# Redesigning a minibinder for a Limimonas halophila helix-turn-helix protein

The target is a helix-turn-helix protein from Limimonas halophila.

Target sequence: MTSSDKTITPGQCRAARGFLDWSRDQLAKAANVGVATIADFERGKRQPYERTLRDIRAAFEAEGIEFLQDPSPGLQISRLKIRE

Starting minibinder: SDAIKELLKEFAIVIPILFILAEEGSILFEANLQFITRAYKKLLKLYKDGDDDDDDDDGEESFENFKNIYEFYQDFLKNNKKEVEKAKKKLKSQ

Computed backbone of the complex, before any changes:
Amino acid sequence: MTSSDKTITPGQCRAARGFLDWSRDQLAKAANVGVATIADFERGKRQPYERTLRDIRAAFEAEGIEFLQDPSPGLQISRLKIRE
Amino acid sequence: SDAIKELLKEFAIVIPILFILAEEGSILFEANLQFITRAYKKLLKLYKDGDDDDDDDDGEESFENFKNIYEFYQDFLKNNKKEVEKAKKKLKSQ
Repeated sequence: MTSSDKTITPGQCRAARGFLDWSRDQLAKAANVGVATIADFERGKRQPYERTLRDIRAAFEAEGIEFLQDPSPGLQISRLKIRE
Repeated sequence: SDAIKELLKEFAIVIPILFILAEEGSILFEANLQFITRAYKKLLKLYKDGDDDDDDDDGEESFENFKNIYEFYQDFLKNNKKEVEKAKKKLKSQ
């Protein structure tokens, strides 16, 4: 198991959620994660487990948002990849 | 309304800079141009209509969402300072 994969950051999570106009409840439902976990993550209070971050990322990817990590964290809209 | 107007001004200043950077073929700048342009259109709609698209909330959560996008974007610009200065130079020489 390598740790070289980048996980999303609190900033990316807040920005992606904001782009979708999602509440924390809506993200929690989409990712099957507790809303308090998302709130703590976004506020920098607690680092979720890797599995939880993967589920959050997958929820955003299902909506057509992709996360860039190199050379710096970024956000992408994958229009051709989504249900358009 | 005053805070939203300030955000609109910030987006409007930066978008042409990202457009120039994206023309040079960088996937990173192109992706972020698309992201901020879509965010700008949503914020402009909020400012002009006063309508909040969230049925459960007033405009306060929507403004916070755009503030989060702005803060992410400011950090992004800091991380790409040299490229930004190059784009500003090109923009002036049009």

Nothing here is measured in a lab: every structure and every outcome is a computer prediction.

## 1. What does Ile69→Tyr do?

Ile69, on the binder's third helix, rests against Ala15 and Phe19 on a target helix. With tyrosine there, the mutant is a far poorer predicted binder and cannot be placed reliably on the target. The large, polar-tipped ring probably does not fit where the compact isoleucine sits. The starting sequence remains the working design.

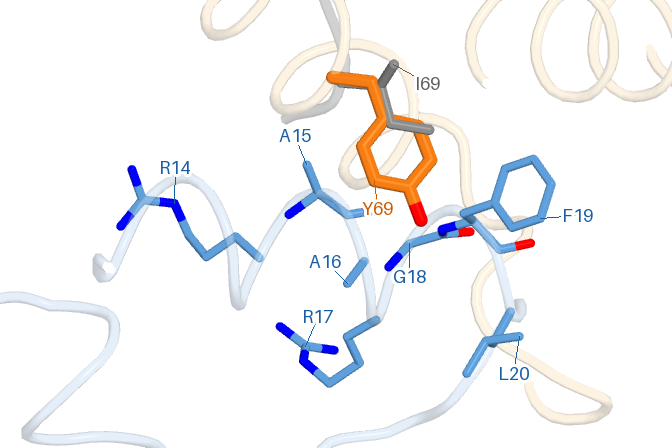
Ile69→Tyr overlaid on the earlier pose near target Ala15 and Phe19, with the old side chain gray, the new one orange and the target's residues blue. Throughout, dashed lines are the polar contacts of just the one model drawn; the description keeps to bonds found in a majority of the models.

## 2. How do Leu28→Phe, Ala31→Gly and Arg38→His play out?

All three lie on the binder's second helix. Leu28 contacts target Leu68 and Pro71, Ala31 meets target Gln76, and Arg38 lies against target Phe19 and Ile77. The mutant is a better predicted binder and becomes the working design.

His38 keeps arginine's partners, while Phe28 and Gly31 only graze the target. Binder Asn32 gains a backbone-to-backbone hydrogen bond with target Leu75, and binder Ser62 a hydrogen bond to target Asp21. Losing the methyl at 31 may let the backbones approach, though no substitution can be credited alone.

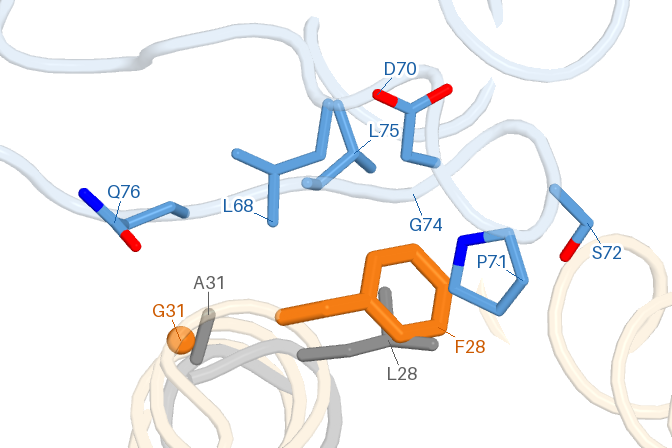
Leu28→Phe and Ala31→Gly with target Leu68, Pro71, Leu75 and Gln76.

## 3. What comes of Glu61→Arg, Ser62→Lys and Lys82→Glu?

On the binder's third helix, Glu61 brushes target Ser23, Ser62 hydrogen-bonds to target Asp21, and Lys82 has no lasting contact. These swaps yield a better predicted binder, and all three join the working design.

The contacts do not show why: Arg61 still only skims Ser23, Lys62 hardly reaches Asp21, and Glu82 stays clear. Added positive charge near the acidic Asp21 is a plausible contributor.

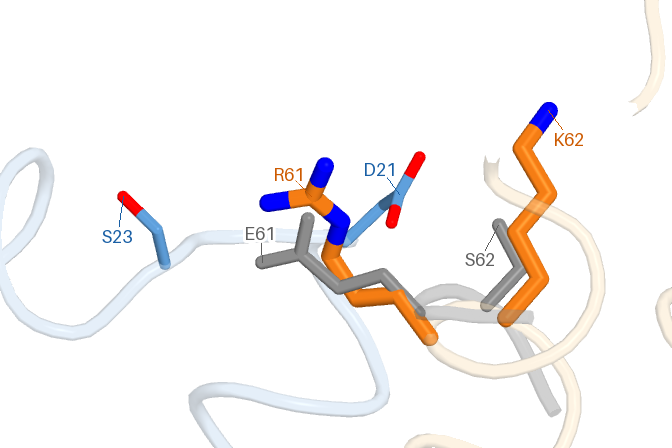
Glu61→Arg and Ser62→Lys beside target Asp21 and Ser23.

## 4. What happens with Phe29→Trp, His38→Val and Phe72→Met?

Binder Phe29 leans on target Leu68, and His38 on target Phe19 and Ile77. Binder Phe72, on the third helix, spans the target's helical Gly11, Gln12 and Ala15 and its strand residues Gly74 and Leu75. The result is a poorer predicted binder, which is set aside.

Trp29 makes no steady contact, Val38 loses Ile77, and Met72 loses Gly74. Binder Lys42 also drops its hydrogen bond to the target's Phe19 backbone. Although binder Phe28 gains contacts, the scattered losses may outweigh them.

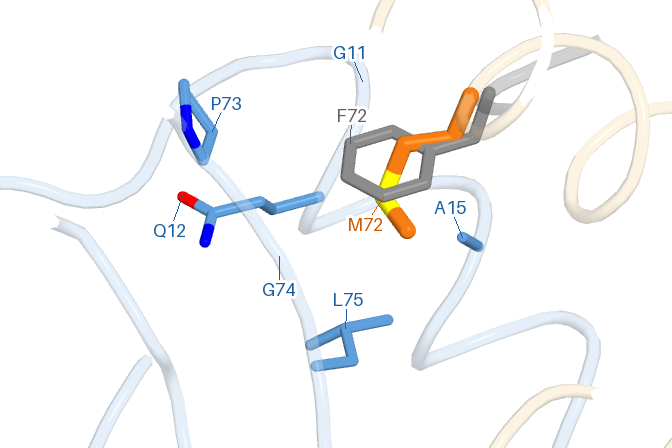
Phe72→Met among target Gly11, Gln12, Ala15, Gly74 and Leu75.

## 5. How does the design take Phe28→Tyr, Ala39→Glu and Phe72→Gln?

Binder Phe28 and Ala39 lightly touch target Pro71 and Phe19, respectively, while Phe72 bridges the target's helix and strand. This mutant is dropped as a much poorer predicted binder, with no dependable pose. Each substitution adds polarity beside a largely nonpolar surface, which could be costly to bury, but their effects cannot be separated.

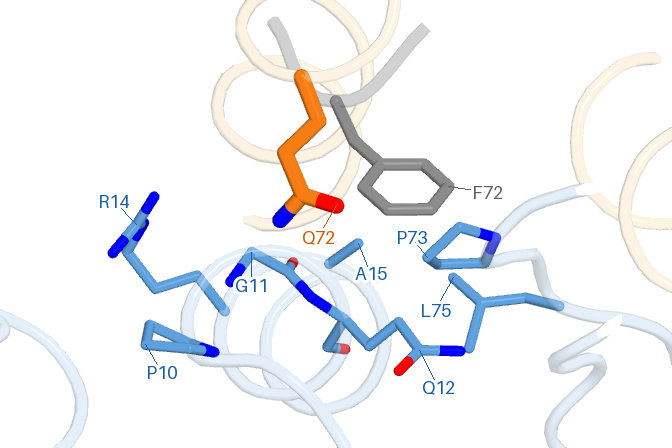
Phe72→Gln superimposed on the earlier pose, near target Gly11, Gln12, Ala15 and Leu75.

## 6. What about Gln34→Glu, Lys42→Phe and Ile69→Thr?

On the binder's second helix, Gln34 grazes target Ile77, and Lys42 both lies against target Phe19 and hydrogen-bonds to its backbone. Binder Ile69 covers target Ala15 and Phe19. The combination makes a far poorer predicted binder and is not kept.

No convincing complex emerges. Phenylalanine cannot supply lysine's side-chain hydrogen bond, and threonine is smaller and more polar than isoleucine, so the hold around Phe19 may suffer twice.

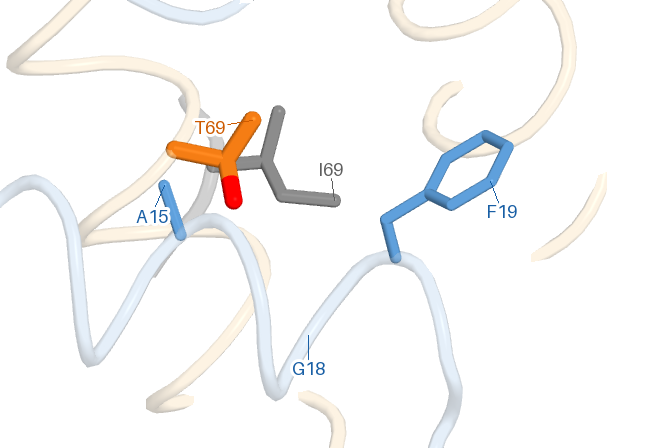
Ile69→Thr next to target Ala15, Gly18 and Phe19.

## 7. What does Ser26→Ile change?

Ser26 sits in the loop before the binder's second helix, just reaching target Pro71. Isoleucine makes for a poorer predicted binder, so serine stays.

Ile26 only skims target Pro71 and Ser72, and binder Phe28 takes over target Leu68 from Phe29. These shifts offer no clear explanation, though a branched, greasy residue may suit the loop less well.

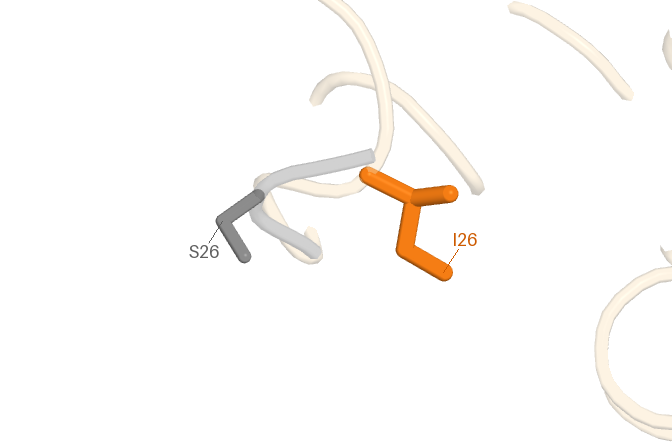
Ser26→Ile, with the old binder overlaid on the new pose and no target residue close enough to draw.

## 8. Where do Gly31→Ala and Phe72→Leu lead?

Binder Gly31 faintly touches target Leu75 and Gln76, and Phe72 lies between the target's helix and strand. The pair gives a poorer predicted binder, and neither is retained.

The pose shifts. Ala31 presses on Gln76, and Leu72 keeps target Gln12, Ala15 and Leu75 but loses Gly11 and Gly74. A flat ring probably covers these glycines better than leucine can, although the methyl at 31 could also matter.

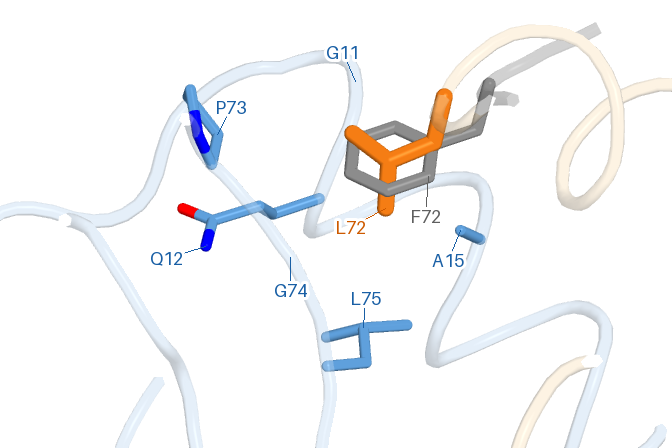
Phe72→Leu with target Gly11, Gln12, Ala15, Gly74 and Leu75.

## 9. What follows from Asn65→Gly, Ile69→Leu and Tyr73→Leu?

Along the binder's third helix, Asn65 sits on target Gly18 and hydrogen-bonds to target Asp21. Ile69 meets target Ala15 and Phe19, and Tyr73 brushes target Leu75. What results is a far poorer predicted binder with no trustworthy placement, and the working design stands.

Glycine removes the hydrogen-bonding side chain and tends to loosen helices, while leucine changes the shape at 69. Any of the three might be responsible.

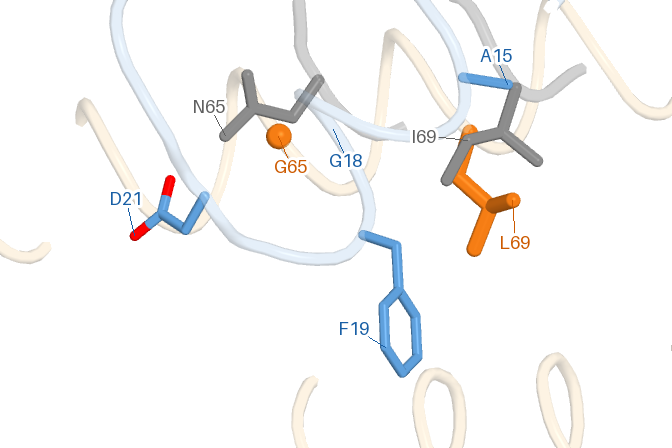
Ile69→Leu and Asn65→Gly beside target Ala15, Gly18, Phe19 and Asp21.

## 10. How does Phe35→Ile fare?

From the binder's second helix, Phe35 contacts target Phe19 and the strand residues Leu75 and Gln76. The isoleucine mutant is a poorer predicted binder and is left behind.

Ile35 keeps Phe19 and reaches target Ile77, but gives up Leu75 and Gln76. Binder Lys42 loses its hydrogen bond to the Phe19 backbone too. The site seems to want a broad ring as well as hydrophobicity.

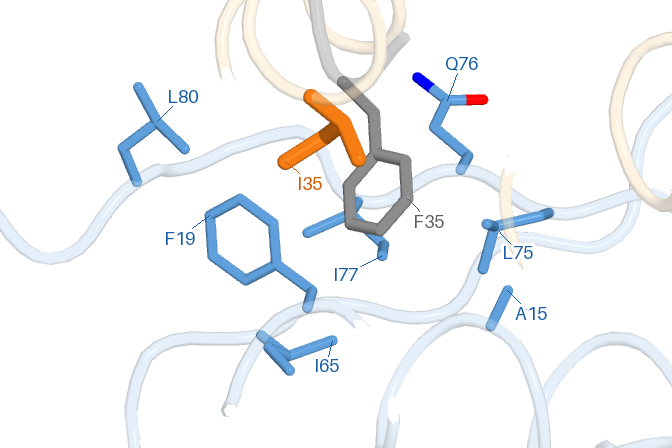
Phe35→Ile among target Phe19, Leu75, Gln76 and Ile77.

## 11. What do Ile27→Thr, Phe35→Lys and Arg61→Leu add up to?

Binder Ile27 has a backbone hydrogen bond to target Ser72, Phe35 links target Phe19 to the strand, and Arg61 skims target Ser23. A much poorer predicted binder comes out, with no credible pose, and it is discarded. Putting a charge in Phe35's greasy site is a likely cause, though the other two substitutions may contribute.

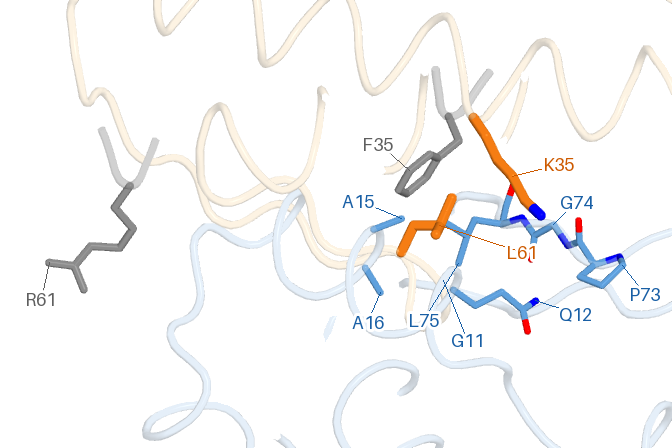
Phe35→Lys and Arg61→Leu overlaid on the earlier pose, with target Ala15, Gly74 and Leu75 among the residues drawn.

## 12. What is the effect of Phe29→Val and Gly31→His?

Binder Phe29 rests on target Leu68, while Gly31 lies just within reach of target Leu75 and Gln76. The mutant is a far poorer predicted binder, so both original residues stay.

Val29 has no steady target contact, but His31 both packs against and hydrogen-bonds to Gln76. That new bond does not rescue the design. Crowding at 31, the missing ring at 29, or both may cost more than it brings.

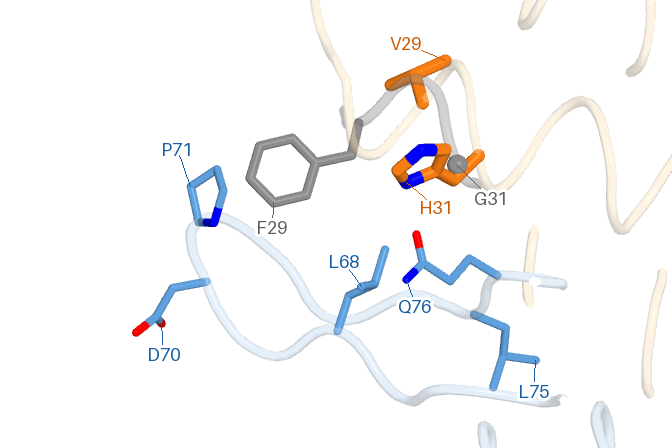
Gly31→His and Phe29→Val near target Leu68, Leu75 and Gln76.

## 13. What does Phe72→Ser do on its own?

Binder Phe72 covers target Gly11, Gln12, Ala15, Gly74 and Leu75. Serine leaves a far poorer predicted binder that finds no reliable pose, and it is not adopted. This substitution isolates the position, and suggests that a small polar side chain cannot replace the broad nonpolar cover of the ring.

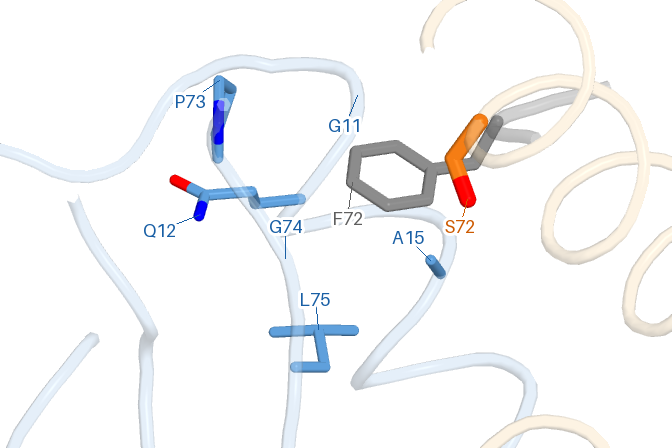
Phe72→Ser facing target Gly11, Gln12, Ala15, Gly74 and Leu75.

## 14. What happens with Ile20→Val?

Ile20, on the binder's first helix, has no lasting contact with the target. Trimming it by one carbon produces a better predicted binder, and Val20 enters the working design.

Valine makes no steady contact either. Binder Phe28 now lies against target Leu68, Asp70 and Pro71, while binder Phe29 leaves Leu68 and binder Phe76 leaves target Ser72. Altered packing within the binder may be at work, but the same rearrangement appears in mutant 8, so it cannot explain the gain alone.

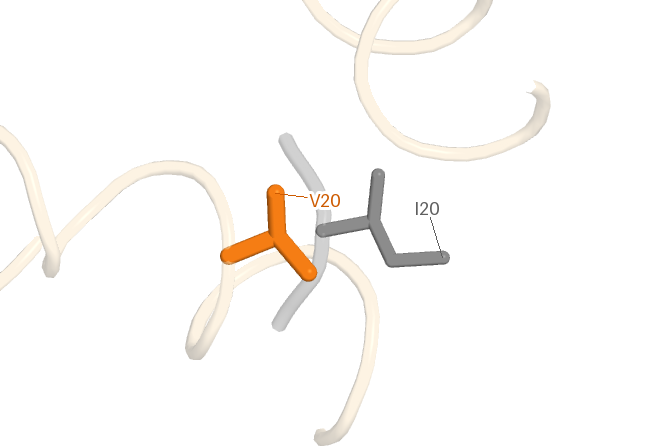
Ile20→Val, with no target residue near enough to be drawn.

## 15. How does Phe35→Met turn out?

Binder Phe35 now contacts target Phe19, Ile65, Leu75, Gln76 and Ile77. With methionine, the design is a much poorer predicted binder, and phenylalanine is kept.

Met35 retains all those partners except Ile65, and binder Lys42 no longer packs against Phe19. The penalty is large for so modest a change in contacts. As with isoleucine, a nonpolar chain seems an inadequate substitute for the rigid ring.

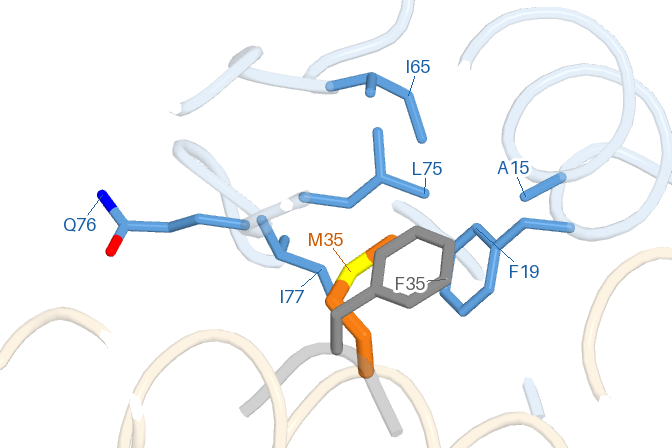
Phe35→Met surrounded by target Phe19, Ile65, Leu75, Gln76 and Ile77.

## 16. What comes of Pro16→Ala and Gly50→Ala?

Pro16 lies in the binder's first helix and Gly50 in its second, and neither steadily touches the target. Together the alanines make a better predicted binder, which takes over as the working design.

Neither forms a lasting target contact, though binder Lys62 now packs against target Asp21. Proline and glycine both tend to disrupt helices, whereas alanine favors them, so a steadier fold is a reasonable guess.

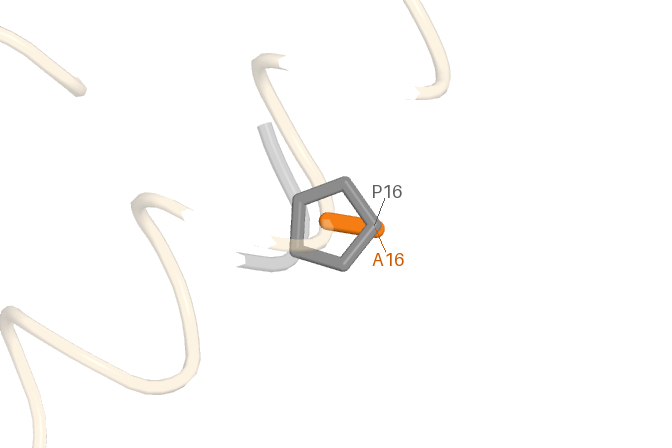
Pro16→Ala, with no target residue within drawing range.

## 17. How does the design respond to Phe72→Trp?

Binder Phe72 now covers target Gly11, Gln12, Ala15, Pro73, Gly74 and Leu75. Tryptophan gives a far poorer predicted binder and is not carried forward.

Trp72 touches the very same residues. Elsewhere, binder Gln34 loses its hydrogen bond to the target's Ile77 backbone and its contact with target Ile82. The larger ring may nudge the binder out of position, suggesting that size matters here as well as aromaticity.

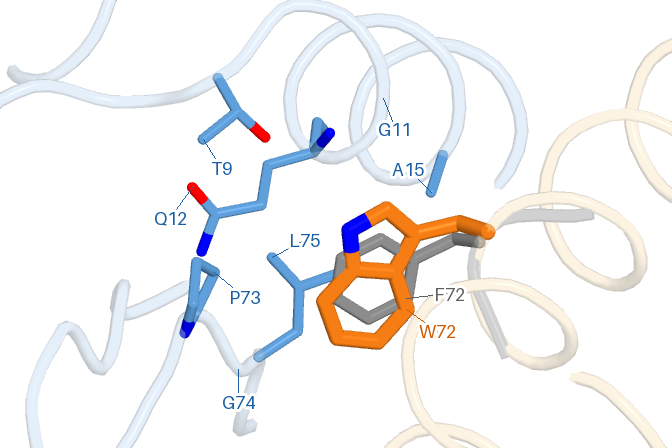
Phe72→Trp against target Gly11, Gln12, Ala15, Pro73, Gly74 and Leu75.

## 18. What does Ile27→Glu bring?

Ile27, at the start of the binder's second helix, now only grazes target Gln76. The mutant is about as good a predicted binder as the working design, which stays unchanged.

Glu27 grazes Gln76 too, and binder Phe35 loses its contact with target Ile77. This side chain is probably peripheral enough to tolerate a charge.

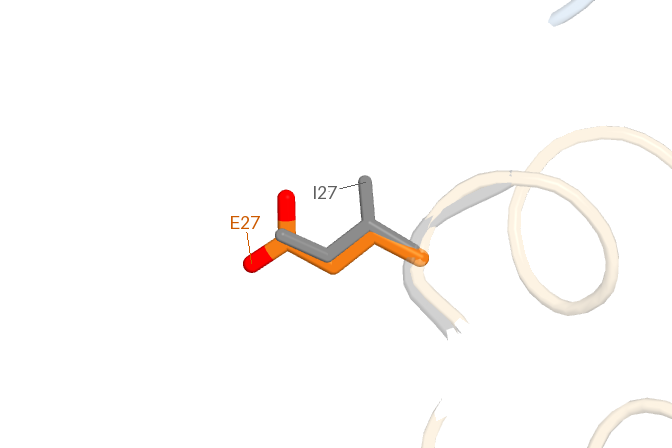
Ile27→Glu, with no target residue close enough to show.

## 19. What about Asn32→Phe, Phe35→Gln and Arg61→Ile?

Binder Asn32 sits against target Gly74 and hydrogen-bonds to the Leu75 backbone, including through its own backbone. Phe35 joins target Phe19 to the strand, and Arg61 now forms a salt bridge with target Asp21. This is a far poorer predicted binder, without a dependable pose, and it is dropped.

The substitutions remove a polar side chain, a well-packed ring and a charge pair at once, so no single loss can be blamed.

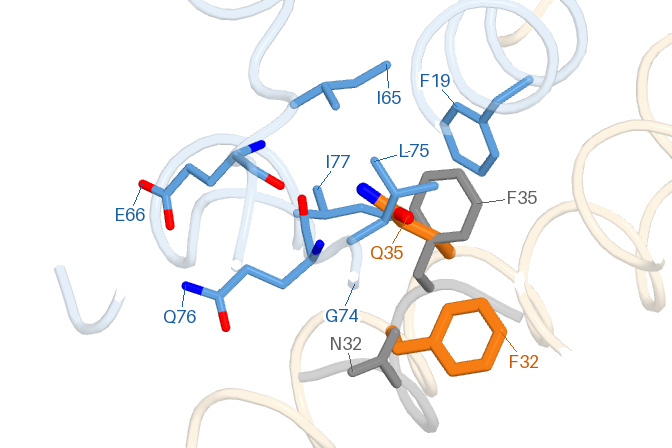
Phe35→Gln and Asn32→Phe superimposed on the earlier pose, near target Phe19, Gly74, Leu75 and Ile77.

## What this target wants from a binder

The best design is mutant 16, a far better predicted binder than the start, with a confidently modelled interface. It carries Pro16→Ala, Ile20→Val, Leu28→Phe, Ala31→Gly, Arg38→His, Gly50→Ala, Glu61→Arg, Ser62→Lys and Lys82→Glu.

Final sequence: SDAIKELLKEFAIVIAILFVLAEEGSIFFEGNLQFITHAYKKLLKLYKDADDDDDDDDGERKFENFKNIYEFYQDFLKNNKEEVEKAKKKLKSQ

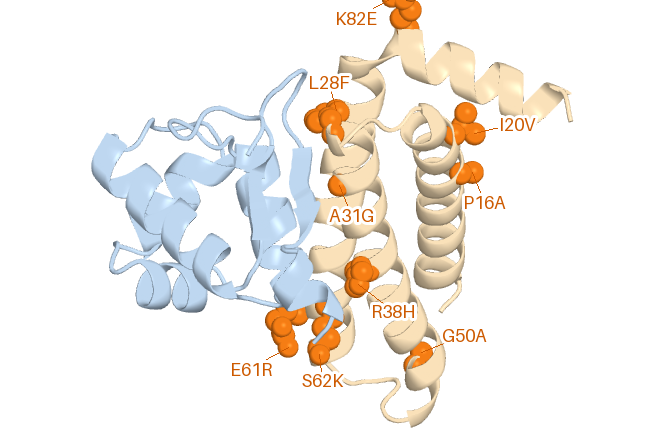
The whole final complex, with the target pale blue, the binder pale orange and side chains that differ from the start as orange spheres.

The predictions favor a nonpolar center formed by binder Phe35, Ile69 and Phe72, covering the target's Ala15 and Phe19 helix and the strand around Leu75. Single substitutions support all three: phenylalanine beats isoleucine and methionine at 35, phenylalanine beats serine and tryptophan at 72, and isoleucine beats tyrosine at 69.

Around that center, the evidence comes mostly from grouped substitutions and modelled contacts. Along the target's strand, the predictions favor a tiny binder Gly31, with Asn32 and Gln34 hydrogen-bonding to the backbone of target Leu75 and Ile77. Binder Phe28 covers target Leu68 and the loop around Pro71, while His38 and Lys42 flank target Phe19. Target Asp21 appears to suit positive charges and hydrogen-bond donors, supplied by binder Arg61, Lys62 and Asn65. Away from the interface, valine at binder position 20 and helix-friendly alanines at 16 and 50 are favored.

The predictions argue against making the central residues polar, resizing their side chains, or adding bulk at binder position 31, even when the replacement keeps the old contacts or adds a hydrogen bond.